# A helical minibinder against a phage baseplate assembly protein

The starting design was an 89-residue minibinder that lay with its fourth helix against the target, a phage baseplate assembly protein from Enterobacteriaceae.

Target sequence: MIGMDRRTGRAVSDTEQLISRLGQVMTTPKGARNRLRDFGSDVLKYYSANITPTTALLMKSAASDALTEPVNGLLDFECSKINIHPREAGCVMEFVGVFNGKTETVSVPLNV

Starting binder sequence: GLDPTVAELYDADPDFRAYVDGAQRAARLGDRELFDALERGVDALYAKIAGDDERHKKARRAFNHFLAKAAVKLEFMILRLRAERGARQ

Computed backbone of the complex, before any changes:
């Protein structure tokens, strides 16, 4: 097999897809999709140029709620911890959890 | 109110009951020491719902969500208590 560890390659591809799905949910306001009005999260409702401890906690709460919504398609990720890391432009949301039987730490930037 | 799945764990197992009551009390009071002590014992609870069947996966997701919300409530209370003490000074 040329250039591929099938097990490692599959896990990386699955993790990349998880990051993409998380990013889509966390950056899509609820109601933005006509036929999937519950899709998305309230994360951006509390997002600002200046992340404060209070707004970070509100973002964490909104993200936690979004992870449990079946329409968001994230139930295959058993997230146990959410961290908000402020940056000069925006922030990075860090999600720690179990995915495909393995503990993963995945990051979603919110500066785009 | 408790998520129905967490309520089932609470009703069925005194260890989950003690943990849930303790975590909610710690969050309500802003008691980080109590919350951290409870978290040090959480692995034993997860071991009880560690199976690969859908019922256990649902239980772990619901319990994860409960803990996340309790932790957020704890941190809000801590921030509020600090603000109240700072305002008096």
């Amino acid at each position: 097999m040329i250039g591929m560890d099938r097990r490692t390659g599959r896990a990386v591809s699955d993790t990349e897809q998880l990051i993409s799905r998380l990013g889509q949910v966390m950056t899509t306001p609820k109601g933005a999709r006509n036929r999937l009005r519950d899709f998305g999260s309230d994360v951006l409702k509390y997002y600002s140029a200046n992340i404060t401890p209070t707004t970070a906690l509100l973002m964490k709460s909104a993200a936690s709620d979004a992870l449990t919504e079946p329409v968001n398609g994230l139930l295959d990720f058993e997230c146990s911890k959410i961290n908000i890391h402020p940056r000069e432009a925006g922030c990075v949301m860090e999600f720690v959890g179990v995915f495909n039987g393995k503990t993963e730490t995945v990051s979603v930037p919110l500066n785009v | 109110g408790l998520d129905p799945t967490v309520a089932e764990l609470y009703d069925a197992d005194p260890d989950f009951r003690a943990y849930v009551d303790g975590a909610q009390r710690a969050a309500r009071l802003g008691d980080r020491e109590l919350f951290d002590a409870l978290e040090r014992g959480v692995d034993a609870l997860y071991a009880k719902i560690a199976g690969d069947d859908e019922r256990h996966k649902k239980a772990r997701r619901a319990f994860n969500h409960f803990l996340a919300k309790a932790a957020v409530k704890l941190e809000f209370m801590i921030l509020r208590l600090r603000a109240e003490r700072g305002a008096r000074q």

At one end of the interface, binder R60 formed a salt bridge with target E78, while binder R61 and N64 hydrogen-bonded to the target backbone at L75 and C79, respectively. In the middle, binder H65 and K69 met the polar residues S61, S64, D65 and T68 of a target helix. At the far end, binder E75 and F76 rested on a patch around target L57.

All structures and changes in binding were predicted by computer, and none was measured in a laboratory. Each step made one swap in the working design, the best binder up to that point, and was judged against it.

## The face against the target helix

Step 1 swapped H to K at position 65, and the modelled interface deteriorated sharply. The histidine had lain against target S64 and T68 and hydrogen-bonded to D65. Lysine could in principle pair with that aspartate, yet the variant could not be placed reliably on the target. A flexible charged chain was apparently no substitute for the compact ring.

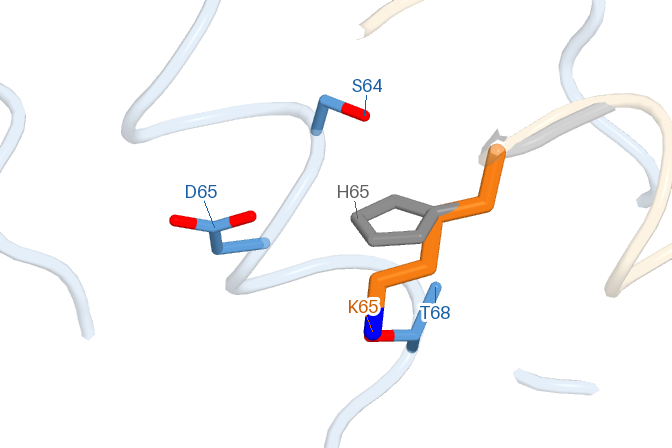
H to K at position 65, overlaid on the earlier pose near target S64, D65 and T68, with the old side chain gray, the new one orange and target residues blue. Throughout, dashed lines are the polar contacts of just the one model drawn; the text counts only contacts that most of the models share.

Step 2, V to Q at position 72, gave a much poorer predicted binder. Valine had only grazed target L57, K60 and S61, but with glutamine no dependable binding arrangement emerged. A longer, polar side chain may have been hard to accommodate between the two helices.

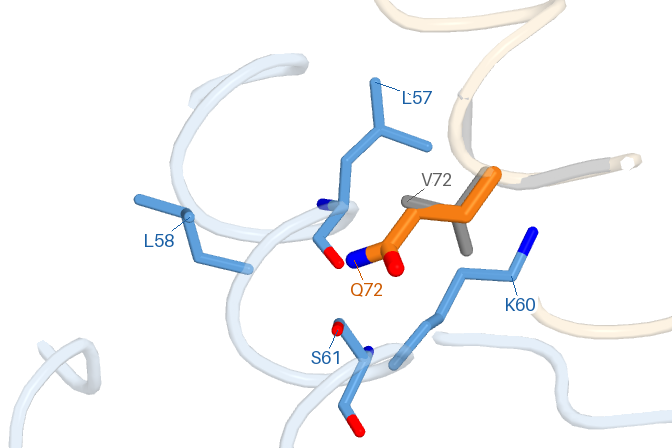
V to Q at position 72, overlaid on the earlier pose beside target L57, L58, K60 and S61.

In step 3, H to Q at position 65 underperformed badly in silico. Glutamine can mimic some of histidine's hydrogen bonding, but the binder's placement became uncertain. This suggested that the ring's fit against target S64 and T68 mattered alongside its bond to D65.

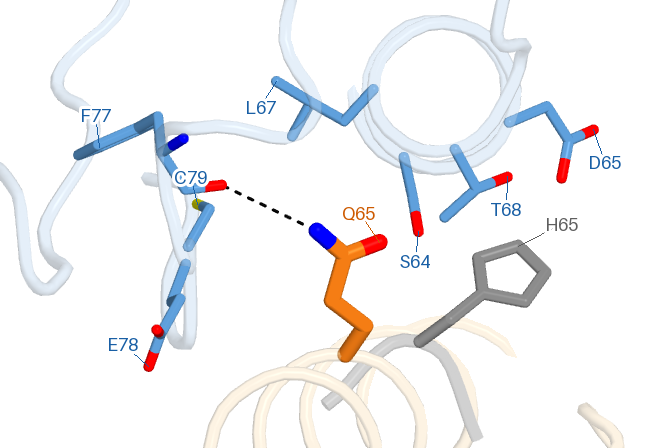
H to Q at position 65, with target residues including S64, D65 and T68.

## Beside the target strand

Step 4 changed R to G at position 60, and the modelled interface deteriorated greatly. Glycine had no side chain to continue the salt bridge with target E78, and the complex was left poorly defined. Both the missing charge and glycine's tendency to loosen helices could have contributed.

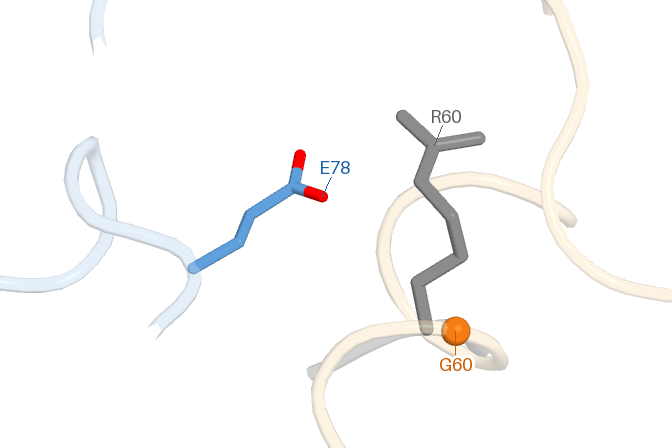
R to G at position 60, superimposed on the earlier pose with target E78.

The swap in step 5, K to Y at position 57, produced a far poorer predicted binder. Lysine had sat on helix 4 at the fringe of target E78, and the tyrosine variant found no convincing position. A positive charge can attract an acidic group without close contact, which may have been lysine's role.

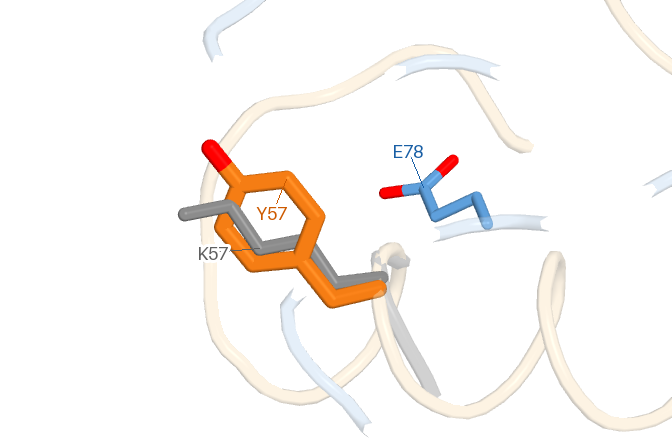
K to Y at position 57, superimposed on the earlier pose with target E78.

With N to G at position 64, step 6 underperformed by a wide margin in silico. Asparagine had hydrogen-bonded to the backbone of target C79, and without it the docking was unreliable. Side-chain amides suit the exposed backbone of a strand, so the swap probably removed an anchor, perhaps weakening the helix too.

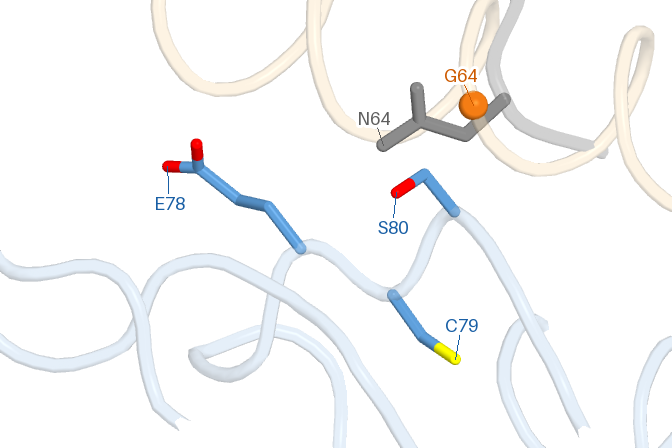
N to G at position 64, with target E78, C79 and S80.

## The far end and the surrounding scaffold

Step 7 swapped A to R at position 87, and predicted binding was much poorer. The alanine, near the end of helix 4, had made no lasting contact with the target, yet the arginine variant lacked a trustworthy pose. The contacts did not explain this result.

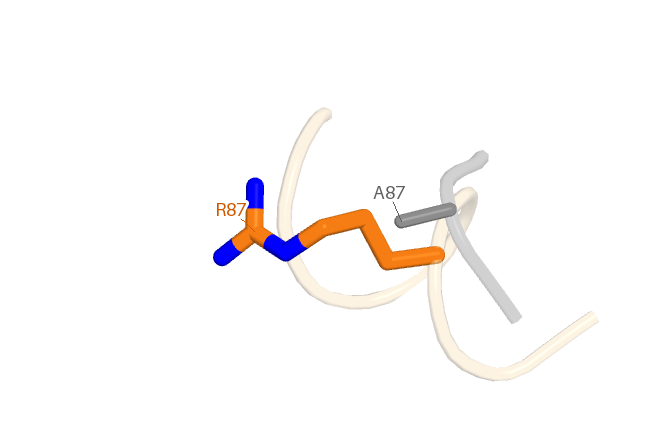
A to R at position 87, overlaid on the earlier pose, with no target residue near enough to draw.

After L to V at position 79 in step 8, the modelled interface deteriorated severely. Leucine had brushed target P53, T54 and L57, whereas valine left the binding mode unresolved. Being shorter and branched close to the backbone, valine may have both fallen short of this patch and suited the helix less well.

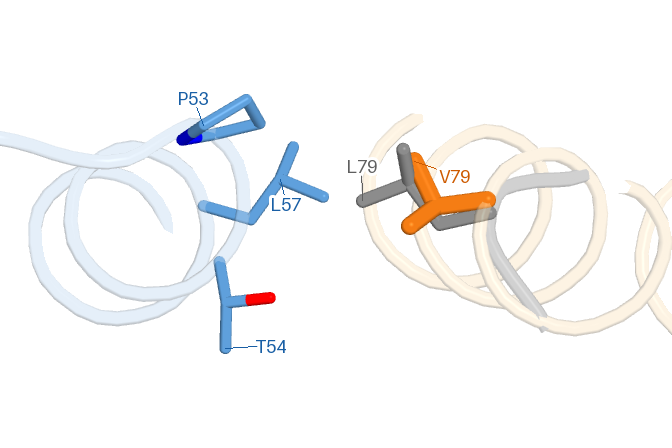
L to V at position 79, overlaid on the earlier pose beside target P53, T54 and L57.

Step 9 swapped L to T at position 29, and the modelled interface improved greatly. This position lay in helix 2, where neither residue touched the target consistently. Elsewhere, binder R61 lost its hydrogen bond to the backbone of target L75. The contacts did not account for the gain, although an effect on the binder's own fold was possible. The T29 variant replaced the starting sequence as the working design.

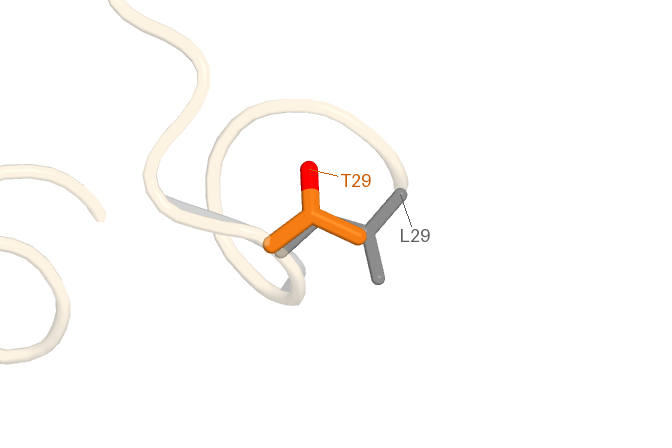
L to T at position 29, with no target residue near enough to draw.

Step 10, F to Q at position 76, strongly underperformed the new working design in silico. Phenylalanine had covered target T54, L57 and L58, and the glutamine variant could not be docked with confidence. A polar amide was presumably a poor partner for the two leucines, which a broad nonpolar ring could shield from water.

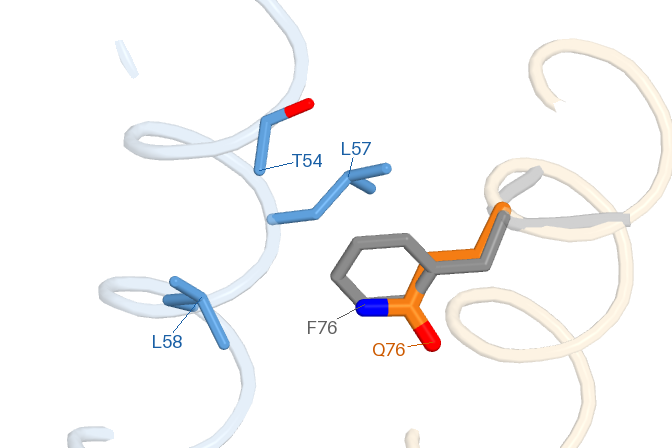
F to Q at position 76, overlaid on the earlier pose beside target T54, L57 and L58.

## Around the target's acidic side chains

In step 11, R to E at position 61 made a far poorer predicted binder. Arginine had still leaned on L75 in a target loop, but glutamate yielded no credible complex. The reversed charge may have been repelled by nearby target E78.

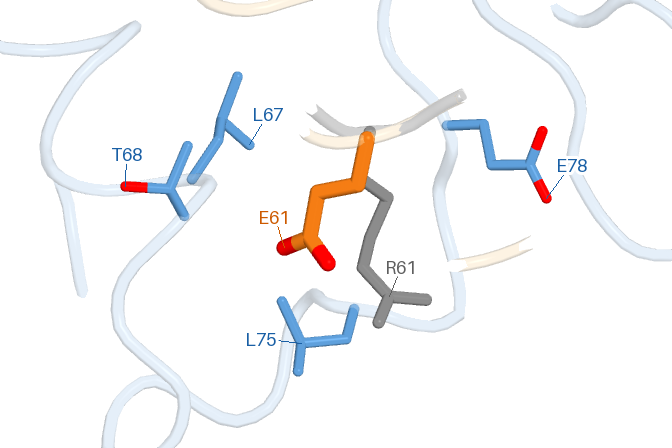
R to E at position 61, superimposed on the earlier pose with target L67, T68, L75 and E78.

Step 12 introduced H to R at position 65, and the modelled interface deteriorated markedly. Arginine lay against target D65 and T68 and formed a salt bridge with D65, but gave up histidine's contact with S64. Together with the lysine and glutamine results, this implied that shape counted for more here than charge. A new salt bridge need not make a better design.

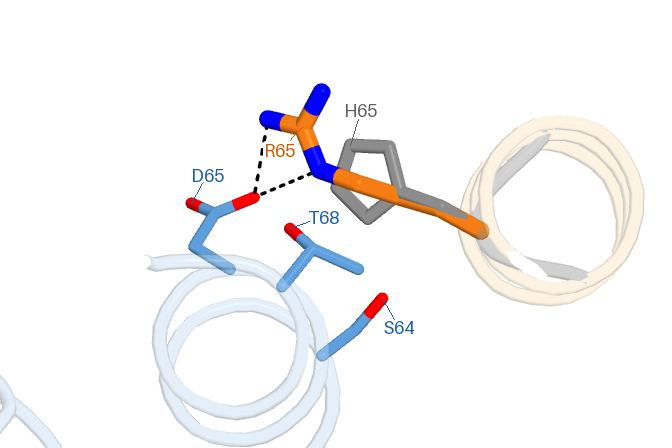
H to R at position 65, with target S64, D65 and T68.

For step 13, K to D at position 57 underperformed heavily in silico. An acid now stood where lysine had skirted target E78, and the binder's location became doubtful. Repulsion was plausible, but because neutral tyrosine had also fared badly, loss of the positive charge was the simpler shared explanation.

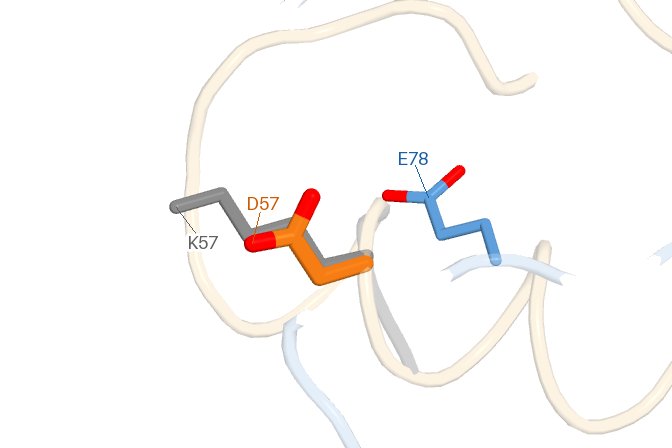
K to D at position 57, superimposed on the earlier pose with target E78.

Step 14 changed R to N at position 60, giving a much poorer predicted binder. Short, neutral asparagine could not reproduce the salt bridge to target E78, and no clear pose emerged. As with glycine, the likely deficit was reach and charge, possibly compounded by a weaker preference for helices.

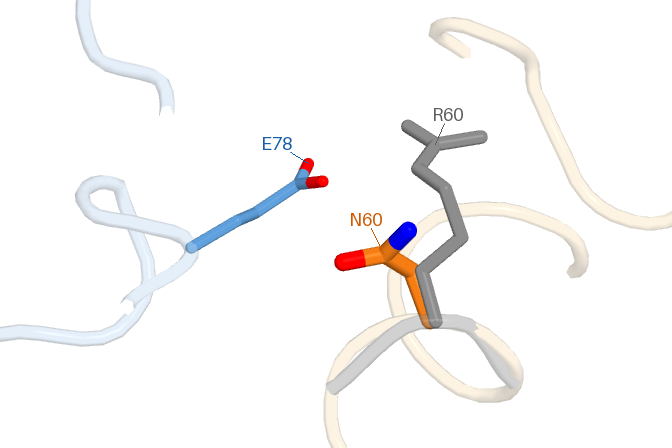
R to N at position 60, superimposed on the earlier pose with target E78.

## Where the target helix and strand meet

Step 15 swapped A to I at position 68, and the variant far outperformed the working design in silico. Alanine had scarcely reached target S64. Isoleucine packed against both that helix residue and S80, K81 and I82 of the strand, apparently filling space that alanine had left empty.

Neighboring binder residues also gained contacts: R60 settled against target E78, N64 hydrogen-bonded to the E78 backbone, and V72 met target K60. The larger nonpolar side chain may thus have seated the whole helix more snugly. I68 joined T29 in the working design.

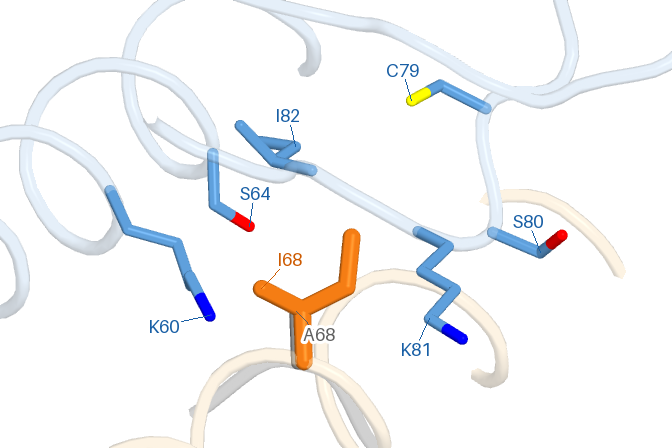
A to I at position 68, with target K60, S64, C79, S80, K81 and I82.

In step 16, R to H at position 60 gave a poorer predicted binder. Histidine still rested against target E78, but a hydrogen bond replaced the salt bridge. Binder R61 regained its bond to the target L75 backbone and touched E78, while binder I68 lost contact with target K81. The added contacts seemingly could not offset these losses, and arginine was retained.

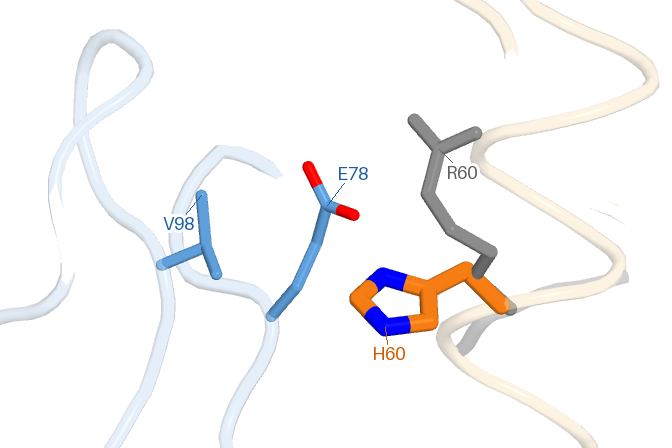
R to H at position 60, with target E78 and V98.

## The interface as a whole

The best design was the one from step 15. It carried L to T at position 29 and A to I at position 68, had a confidently modelled interface, and far outperformed the start in silico.

Final binder sequence: GLDPTVAELYDADPDFRAYVDGAQRAARTGDRELFDALERGVDALYAKIAGDDERHKKARRAFNHFLIKAAVKLEFMILRLRAERGARQ

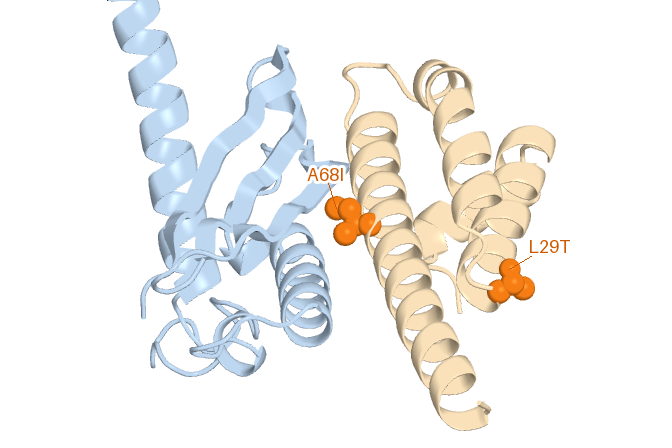
The final complex, with the target pale blue, the binder pale orange and side chains that differ from the start as orange spheres.

The predictions favored a binder whose fourth helix matched three neighboring surfaces. Near target E78 and its strand, they preferred positive side chains at binder positions 57, 60 and 61, particularly the salt-bridging R60, with N64 bonding to the target backbone. In the middle, they favored the ring of H65 and a bulky nonpolar I68 spanning the target's helix and strand. Binder K69 bonded to target S61 and D65 there, though it was never varied. Around target L57, they preferred nonpolar V72, F76 and L79, accompanied by the untested E75. Away from the interface, T29 and A87 were favored for reasons the contacts did not reveal.

The swaps to avoid, by the same predictions, were those that removed or reversed positive charge near target E78, put glycine at binder position 60 or 64, traded H65 for a flexible polar chain, or made the nonpolar contacts shorter or more polar.